# A nanobody against the phenylalanine patch of a YrhB domain

A phenylalanine on a short helix marks this site on a YrhB domain-containing protein from Comamonadaceae. Other phenylalanines lie nearby, bordered by polar side chains and loops. All structures and binding effects described here were computed, not measured.

Target sequence: MTITRNEATALVQSTVNQLASAAGDVFLIQPEFTVEVANGWVFFYNSEEFVRTGEPSAALAGNGPIFVTLEGKVHALATHTSWEKQLASL

Starting nanobody: EVQLVESGGGLVQPGGSLRLSCTASGMIFGRNAMGWYRQAPGNQRELAATINDDGYPIYADSVKGRFTISRDKNTVYLQMNSLKPEDTAVYYCHLLILLSYGDNVFYWGQGTQVTVSS

Here is the predicted structure of the unmutated complex.
Amino acid sequence: MTITRNEATALVQSTVNQLASAAGDVFLIQPEFTVEVANGWVFFYNSEEFVRTGEPSAALAGNGPIFVTLEGKVHALATHTSWEKQLASL
Amino acid sequence: EVQLVESGGGLVQPGGSLRLSCTASGMIFGRNAMGWYRQAPGNQRELAATINDDGYPIYADSVKGRFTISRDKNTVYLQMNSLKPEDTAVYYCHLLILLSYGDNVFYWGQGTQVTVSS
């Protein structure tokens, strides 16, 4: 029933790959920002160019974090409210 | 405003070691990562190593096992062992602050030359 962090990461990488394909880009998870919470994990991502090079113009805008529950449910979070508040209302 | 103060570069023979340091002067709020990107002449800048505020390190494959990043609050250290000529580059300290709304704030150091040559 409960998934591992590695399994959650794979779900998120699949999710961001789909987003990147729609945008004609390549996205990578920023594992240094992954947050473990009581009922899952919150993942952050950016463009591959930004992650690999740090180039400011490659940084994404509107790339809301992705919450994955211990059960493996994936929630794409909005950017208009902090992820902490969004999790509290779930 | 945050400023990054770097030190520790130099000239070293292959197989040698160097230790870089970088201190962020100013207030850092929220989750963040500090570390180094490096740029050799004629090449694109690339990540070498980064470490977040909880001590979680990320290394480029090219430096794994040879470089060790560590952090004490706003100061980050890069221990570079078993240096090779291909490690020759300017090493730029980098601070990335991840805002709760998903935006990023970035700061760059002035760069520190590391030269590995006989």
């Amino acid at each position: 029933m409960t998934i591992t962090r590695n399994e959650a990461t794979a779900l998120v990488q699949s999710t961001v790959n789909q987003l990147a394909s729609a945008a004609g880009d390549v996205f990578l998870i920023q594992p240094e920002f992954t947050v473990e919470v009581a009922n899952g994990w919150v993942f952050f991502y950016n463009s591959e160019e930004f992650v690999r090079t740090g180039e400011p113009s490659a940084a994404l805008a509107g790339n809301g974090p992705i919450f994955v529950t211990l059960e493996g449910k994936v929630h794409a979070l909005a950017t208009h409210t902090s992820w902490e508040k969004q999790l509290a209302s779930l | 405003e945050v400023q990054l103060v770097e030190s520790g570069g130099g000239l070293v023979q292959p197989g040698g070691s160097l230790r870089l340091s970088c201190t962020a002067s100013g207030m850092i709020f929220g989750r963040n990562a500090m570390g180094w990107y490096r740029q050799a002449p004629g090449n694109q800048r690339e990540l070498a190593a980064t470490i977040n505020d909880d001590g979680y390190p990320i290394y480029a494959d090219s430096v794994k096992g040879r470089f060790t990043i560590s952090r004490d609050k706003n100061t980050v250290y890069l221990q570079m062992n078993s240096l090779k000529p291909e490690d020759t580059a300017v090493y730029y300290c980098h601070l990335l602050i991840l805002l709760s709304y998903g935006d990023n704030v970035f700061y760059w150091g002035q760069g520190t030359q590391v030269t590995v040559s006989s």

Both chains are numbered sequentially, without an antibody numbering scheme. The central phenylalanine, target F33, and its neighbors F44 and F50 initially faced the binder's A33, L96, L98 and F106. Each trial changed the working design, the best binder so far, and was compared with it.

## CDR1 and CDR2 at the central helix

Trial 1 made R31->G/A33->V in CDR1, where R31 had rested against target V35 and A33 against target F33. The pair was predicted to be strongly deleterious. No reliable binding pose emerged, so lost arginine contact could not be distinguished from crowding by valine.

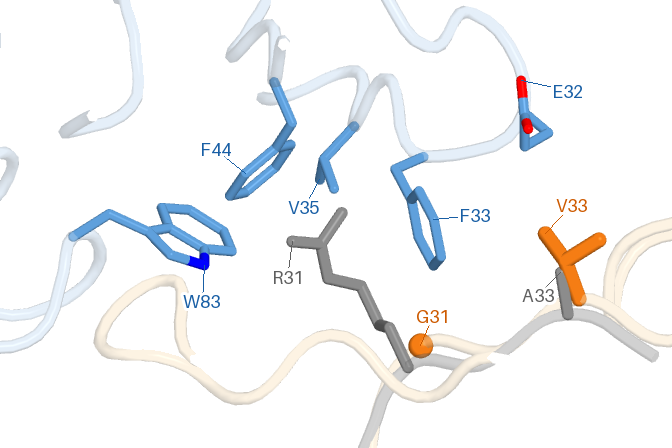
R31->G/A33->V near target F33 and V35, with old side chains gray, new ones orange and target residues blue. Each close-up shows one of several predicted models, with close polar atoms joined by dashes; only those that persist from model to model count as bonds in the text.

Trial 2 combined T50->A/I58->V/G102->S. The binder's I58 had leaned on target P31 and E32, while T50 grazed target E32 and G102 grazed target N63. The variant was a poorer predicted binder. Its placement was uncertain, and no single replacement could be blamed.

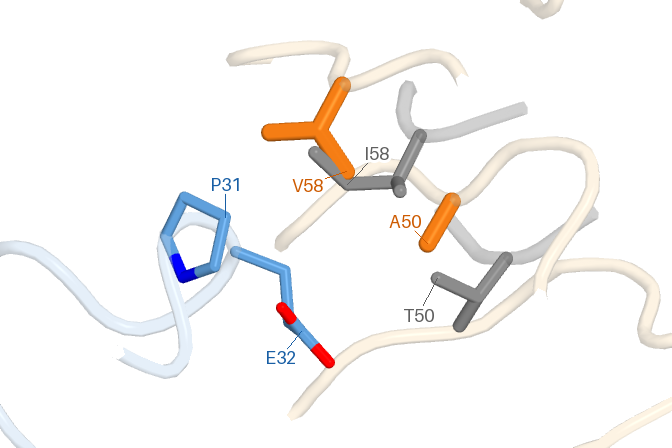
I58->V and T50->A beside target P31 and E32.

## The CDR3 tip near target S82

In trial 3, S100->Y/G102->T replaced a serine that touched target S82 and hydrogen-bonded to target E84, along with the glycine near target N63. This design was predicted to bind more weakly. The model could not place it with confidence.

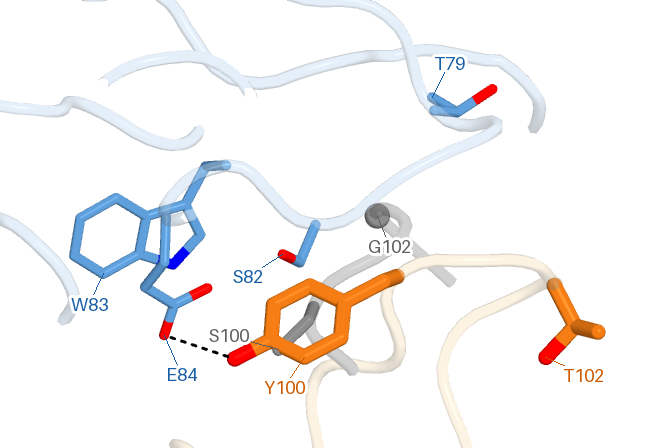
S100->Y/G102->T with target T79, S82, W83 and E84.

Trial 4 made S100->Y alone, at the same serine beside target S82 and E84. It was inferior by the score, again without a dependable pose. Tyrosine was therefore enough to do harm, perhaps because its ring was too bulky for this edge of the site.

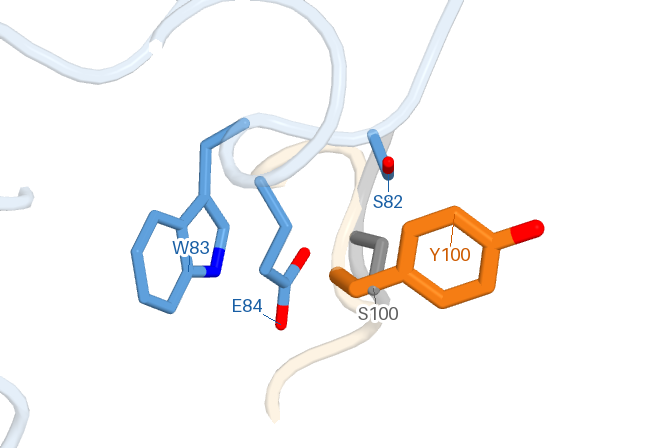
S100->Y beside target S82, W83 and E84.

## Around target E32, F33 and F50

Trial 5, T50->M, changed the CDR2 threonine that brushed target E32. The replacement was predicted to be neutral and was not kept. Methionine found no lasting partner, although the binder's R31 gained a hydrogen bond to the target T34 backbone and its A33 reached target E32. Position 50 seemed to contribute little directly.

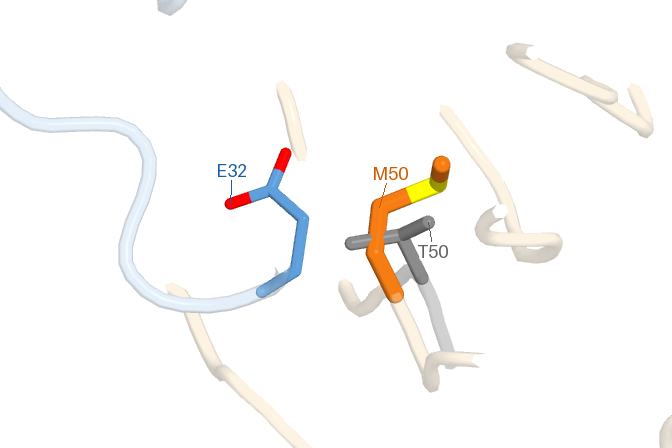
T50->M near target E32.

Trial 6 introduced L96->M/F106->I in CDR3. L96 had lain against target F33 and F50, and F106 against target F50 and P56. The result was expected to be a stronger binder and became the working design.

M96 kept the leucine's partners, while I106 touched target F50 and G54. Elsewhere in the binder, N104 gained contact with target F50 and a hydrogen bond to target Q30, R31 bonded to the target T34 backbone, and A33 lost target F33. A flexible methionine and a smaller neighbor may together have let the loop settle against the aromatic rings.

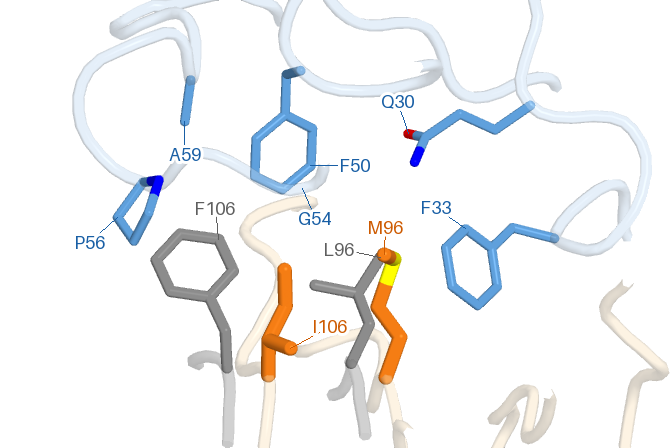
L96->M/F106->I with target Q30, F33, F50, G54 and P56.

## CDR3 and the target's surrounding loops

Trial 7 made Y101->T, removing a ring that lay along target T79, H80, T81 and S82. Predicted binding was essentially unchanged, and tyrosine stayed. Threonine only skimmed target P65 and T79, suggesting that the ring's broad contact had been worth little.

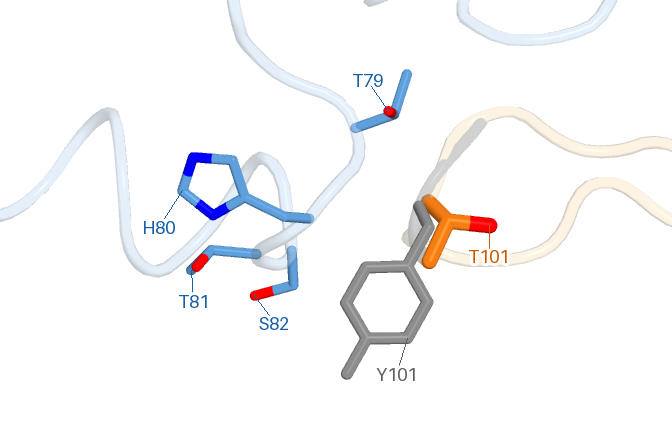
Y101->T beside target T79 through S82.

G102->E, in trial 8, gave a side chain to a position lightly touching target F44 and P65. It was predicted to be deleterious. Glutamate hydrogen-bonded to the target G62 backbone, but the binder's N104 lost its bond to target Q30, Y101 left target S82, and Y37 left target R52. The new bond apparently did not repay the disturbance.

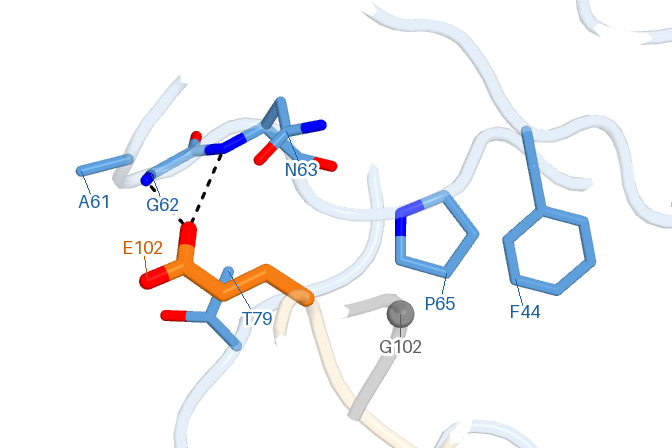
G102->E among target F44, G62, N63 and P65.

Trial 9 combined Y56->K/M96->V/G102->F. Y56 had covered target P31 and E32, M96 had met target F33 and F50, and G102 had grazed target F44 and P65. A much weaker binder was expected. With no trustworthy pose, the cause remained unresolved.

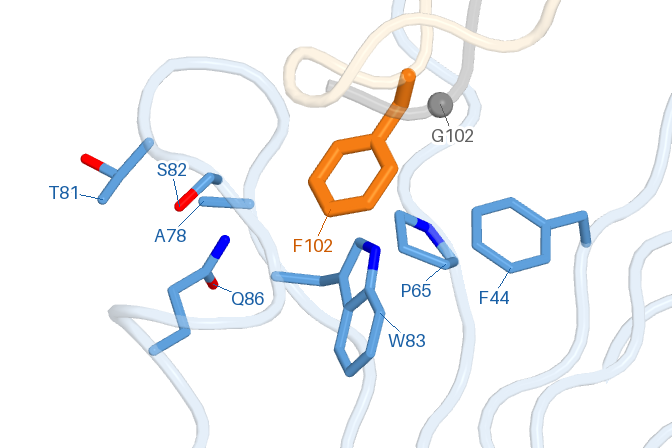
G102->F near target F44, P65 and W83.

Trial 10 made S100->G/Y101->T/N104->Q. S100 had touched target S82 and shared a backbone hydrogen bond with target W83, and Y101 had lain along target T79 through S82. N104 had bonded to target Q30 and touched target F50. The variant was predicted to bind more tightly, and all three replacements were carried forward.

G100 preserved the backbone bond, which needs no side chain, and T101 made only light contacts. The longer Q104 kept the asparagine's partners, adding a hydrogen bond to target N46 and contact with target F33. Since Y101->T alone had been neutral, the gain probably involved the other replacements or their combination.

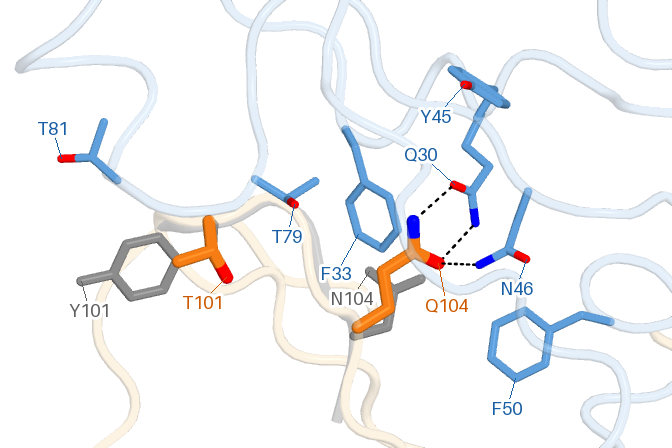
N104->Q and Y101->T with target Q30, F33, N46, F50, T79 and T81.

## The aromatic patch and its margins

In trial 11, I58->K/L98->W replaced the isoleucine against target P31 and E32 and the leucine against target F33 and F44. The design was far inferior by the score. No convincing pose was found; tryptophan may have crowded the patch, but the lysine could also have been responsible.

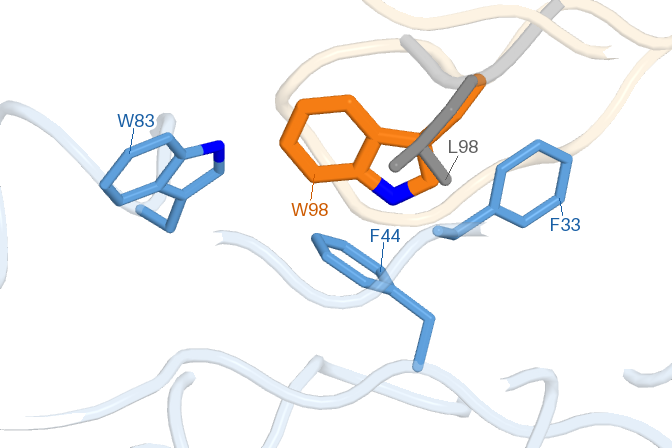
L98->W beside target F33, F44 and W83.

Trial 12 changed only that leucine against target F33 and F44, with L98->F. This was predicted to be strongly deleterious. Phenylalanine touched the same rings, while the binder's Q104 left target F33 and bonded to the target Y45 backbone, and I106 gained contact with target F50. These shifts did not explain so large a loss, though a broad, rigid ring may have fitted poorly.

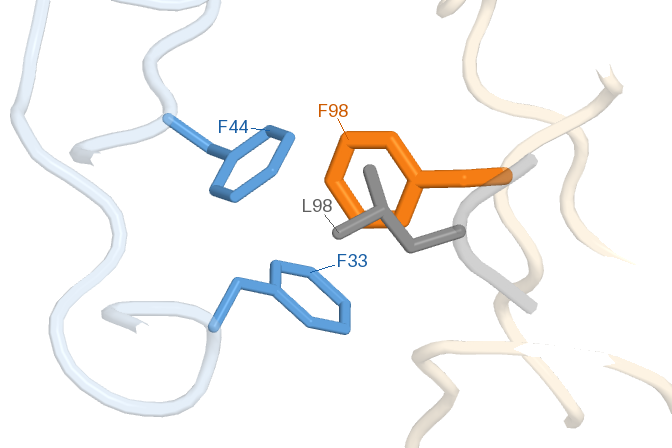
L98->F against target F33 and F44.

Trial 13 made T50->P/Y56->F/G100->R. T50 had brushed target E32, Y56 had covered target P31 and E32, and G100 had bonded to the target W83 backbone. A poorer predicted binder resulted. P50 still brushed target E32, F56 lost target P31, and R100 kept the backbone bond while touching target S82. The binder's Q104 and I106 shifted as in trial 12. Proline might have strained the binder's strand, but its effect was not isolated.

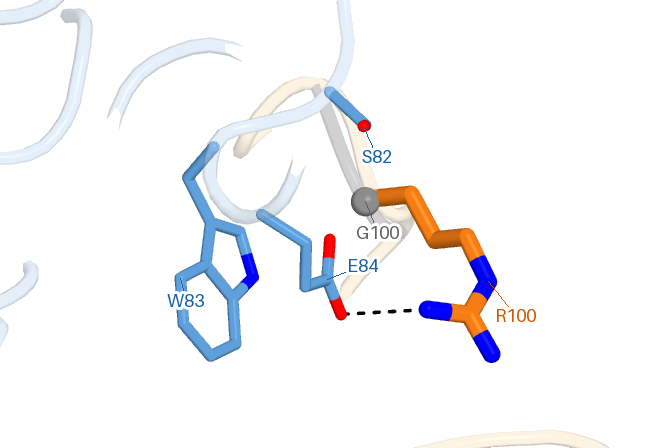
G100->R near target S82, W83 and E84.

Trial 14 combined T50->R/N52->R/G100->S. T50 had lightly touched target E32, N52 had contacted it and hydrogen-bonded to its backbone, and G100 had bonded to the target W83 backbone. The design was predicted to bind much more weakly.

R50 formed a salt bridge with target E32, the binder's R52 kept the asparagine's contacts, and S100 added a hydrogen bond to target E84. However, the binder's R31 lost its bond to target T34, I58 left target P31, and Q104 left target F33. Fitting two long arginines may have displaced their neighbors.

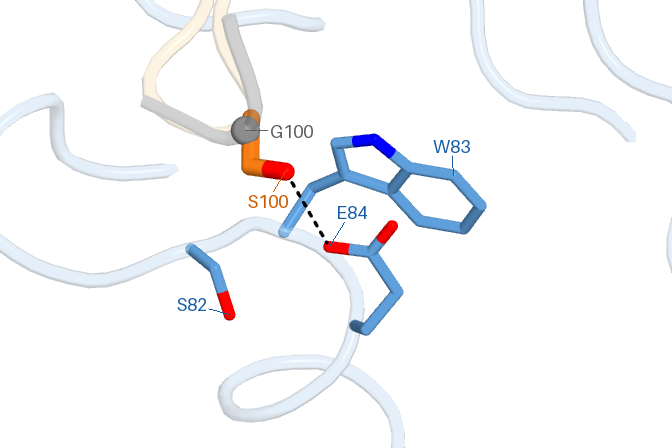
G100->S beside target S82, W83 and E84.

Trial 15 made L98->K at the leucine against target F33 and F44. The replacement was predicted to be highly beneficial and entered the working design.

Lysine kept both aromatic contacts and hydrogen-bonded to target Q30. The binder's Q104 gave up target Q30 and F33, and Y37 left target R52, while T101 settled against target T81 and I106 against target F50. Lysine's slender hydrocarbon chain probably suited the rings while its amino group reached a polar partner, which neither leucine nor phenylalanine could offer.

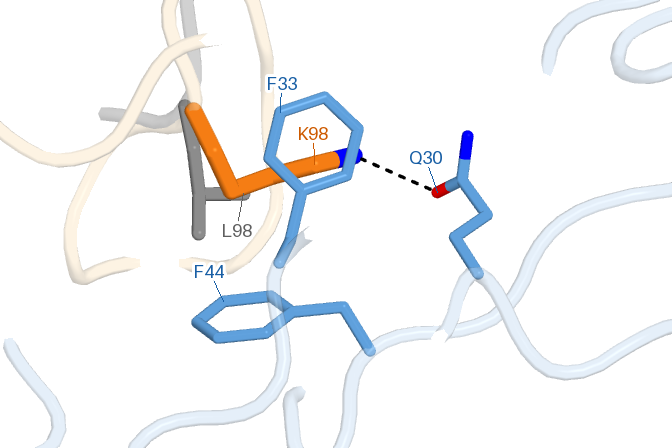
L98->K with target Q30, F33 and F44.

## The flanks at target E32 and T79

Trial 16 introduced N52->L/I58->Q. Both original residues had touched target E32, and N52 had hydrogen-bonded to its backbone. This was a much poorer predicted binder. Its pose was unreliable; leucine's side chain cannot make that bond, but the glutamine may also have mattered.

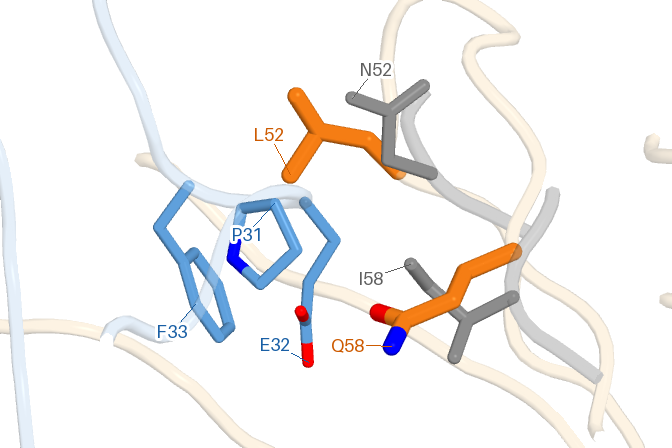
N52->L/I58->Q near target P31, E32 and F33.

Trial 17, T101->Y, restored tyrosine where threonine now rested against target T79 and T81. The variant was expected to be a weaker binder. The ring again spanned target T79 through S82, so more contact did not help. The two residues had tied in trial 7, suggesting that the preference depended on the intervening CDR3 replacements.

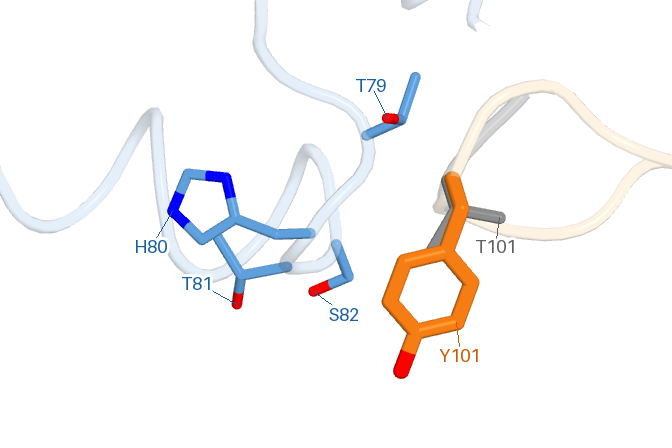
T101->Y along target T79 through S82.

Trial 18 made R31->F/K98->L. R31 had touched target F33 and bonded to the target T34 backbone, while K98 had touched target F33 and F44 and bonded to target Q30. Predicted binding was far weaker. F31 met target F33 and V35, and L98 kept the aromatic contacts, but both hydrogen bonds vanished, although the binder's Q104 regained target Q30. Undoing trial 15 could account for much of the loss, leaving the effect of F31 unclear.

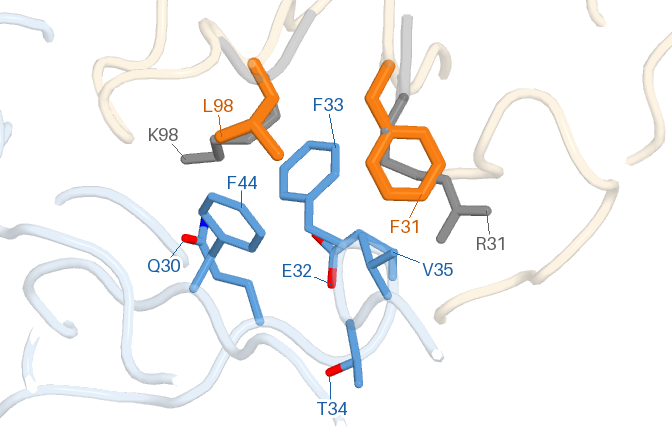
R31->F/K98->L with target Q30, F33, T34, V35 and F44.

Trial 19 paired N52->G/G102->Y. N52 had held target E32 by contact and a bond to its backbone, while G102 had skimmed target F44, N63 and P65. The pair was predicted to be severely deleterious. G52 scarcely reached target E32, and Y102 lay against target A61, N63 and T79. The binder's G100 lost its bond to target W83, Y56 left target E32, and T101 left target T81. Both flanks appeared to have loosened.

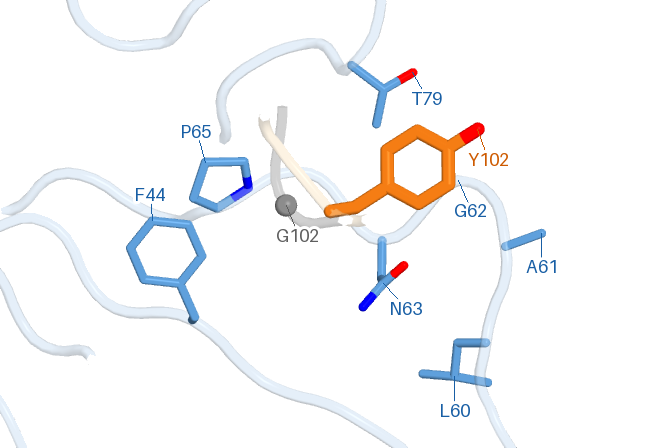
G102->Y among target A61, N63, P65 and T79.

## What the target wants from a binder

The best design came from trial 15 and carried L96->M/L98->K/S100->G/Y101->T/N104->Q/F106->I. It was predicted to bind far more tightly than the starting nanobody, with a confidently modelled interface.

Final nanobody: EVQLVESGGGLVQPGGSLRLSCTASGMIFGRNAMGWYRQAPGNQRELAATINDDGYPIYADSVKGRFTISRDKNTVYLQMNSLKPEDTAVYYCHLMIKLGTGDQVIYWGQGTQVTVSS

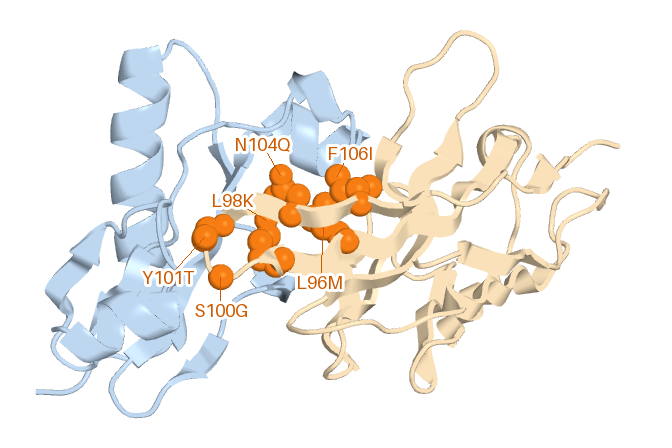
The final complex, with the target pale blue, the binder pale orange and side chains that differ from the start as orange spheres.

The predictions favored covering target F33, F44 and F50 with nonaromatic side chains. The clearest single gain was binder K98, which lay against the rings and reached target Q30. Binder M96, Q104 and I106 covered target F50, although each arrived with other replacements. At the CDR3 tip, small residues were favored: G100 bonding to the target W83 backbone, T101 against target T79 and T81, and glycine at 102.

Around this core, the favored design kept hydrogen bonds to the target backbone, from binder R31 to target T34, binder N52 to target E32, and framework Y37 and L47 to target V51 and R52. Binder Y56 and I58 covered the target P31 and E32 edge, and A33 touched target F33. None of these was replaced alone, so their individual importance remained uncertain.

The predictions argued against aromatic rings at binder positions 98 and 100, and at 101 in the final loop. Every design that replaced binder G102 or N52 also fared worse, mostly in combination with other replacements. They likewise disfavored adding a salt bridge or hydrogen bond at the expense of the contacts around it.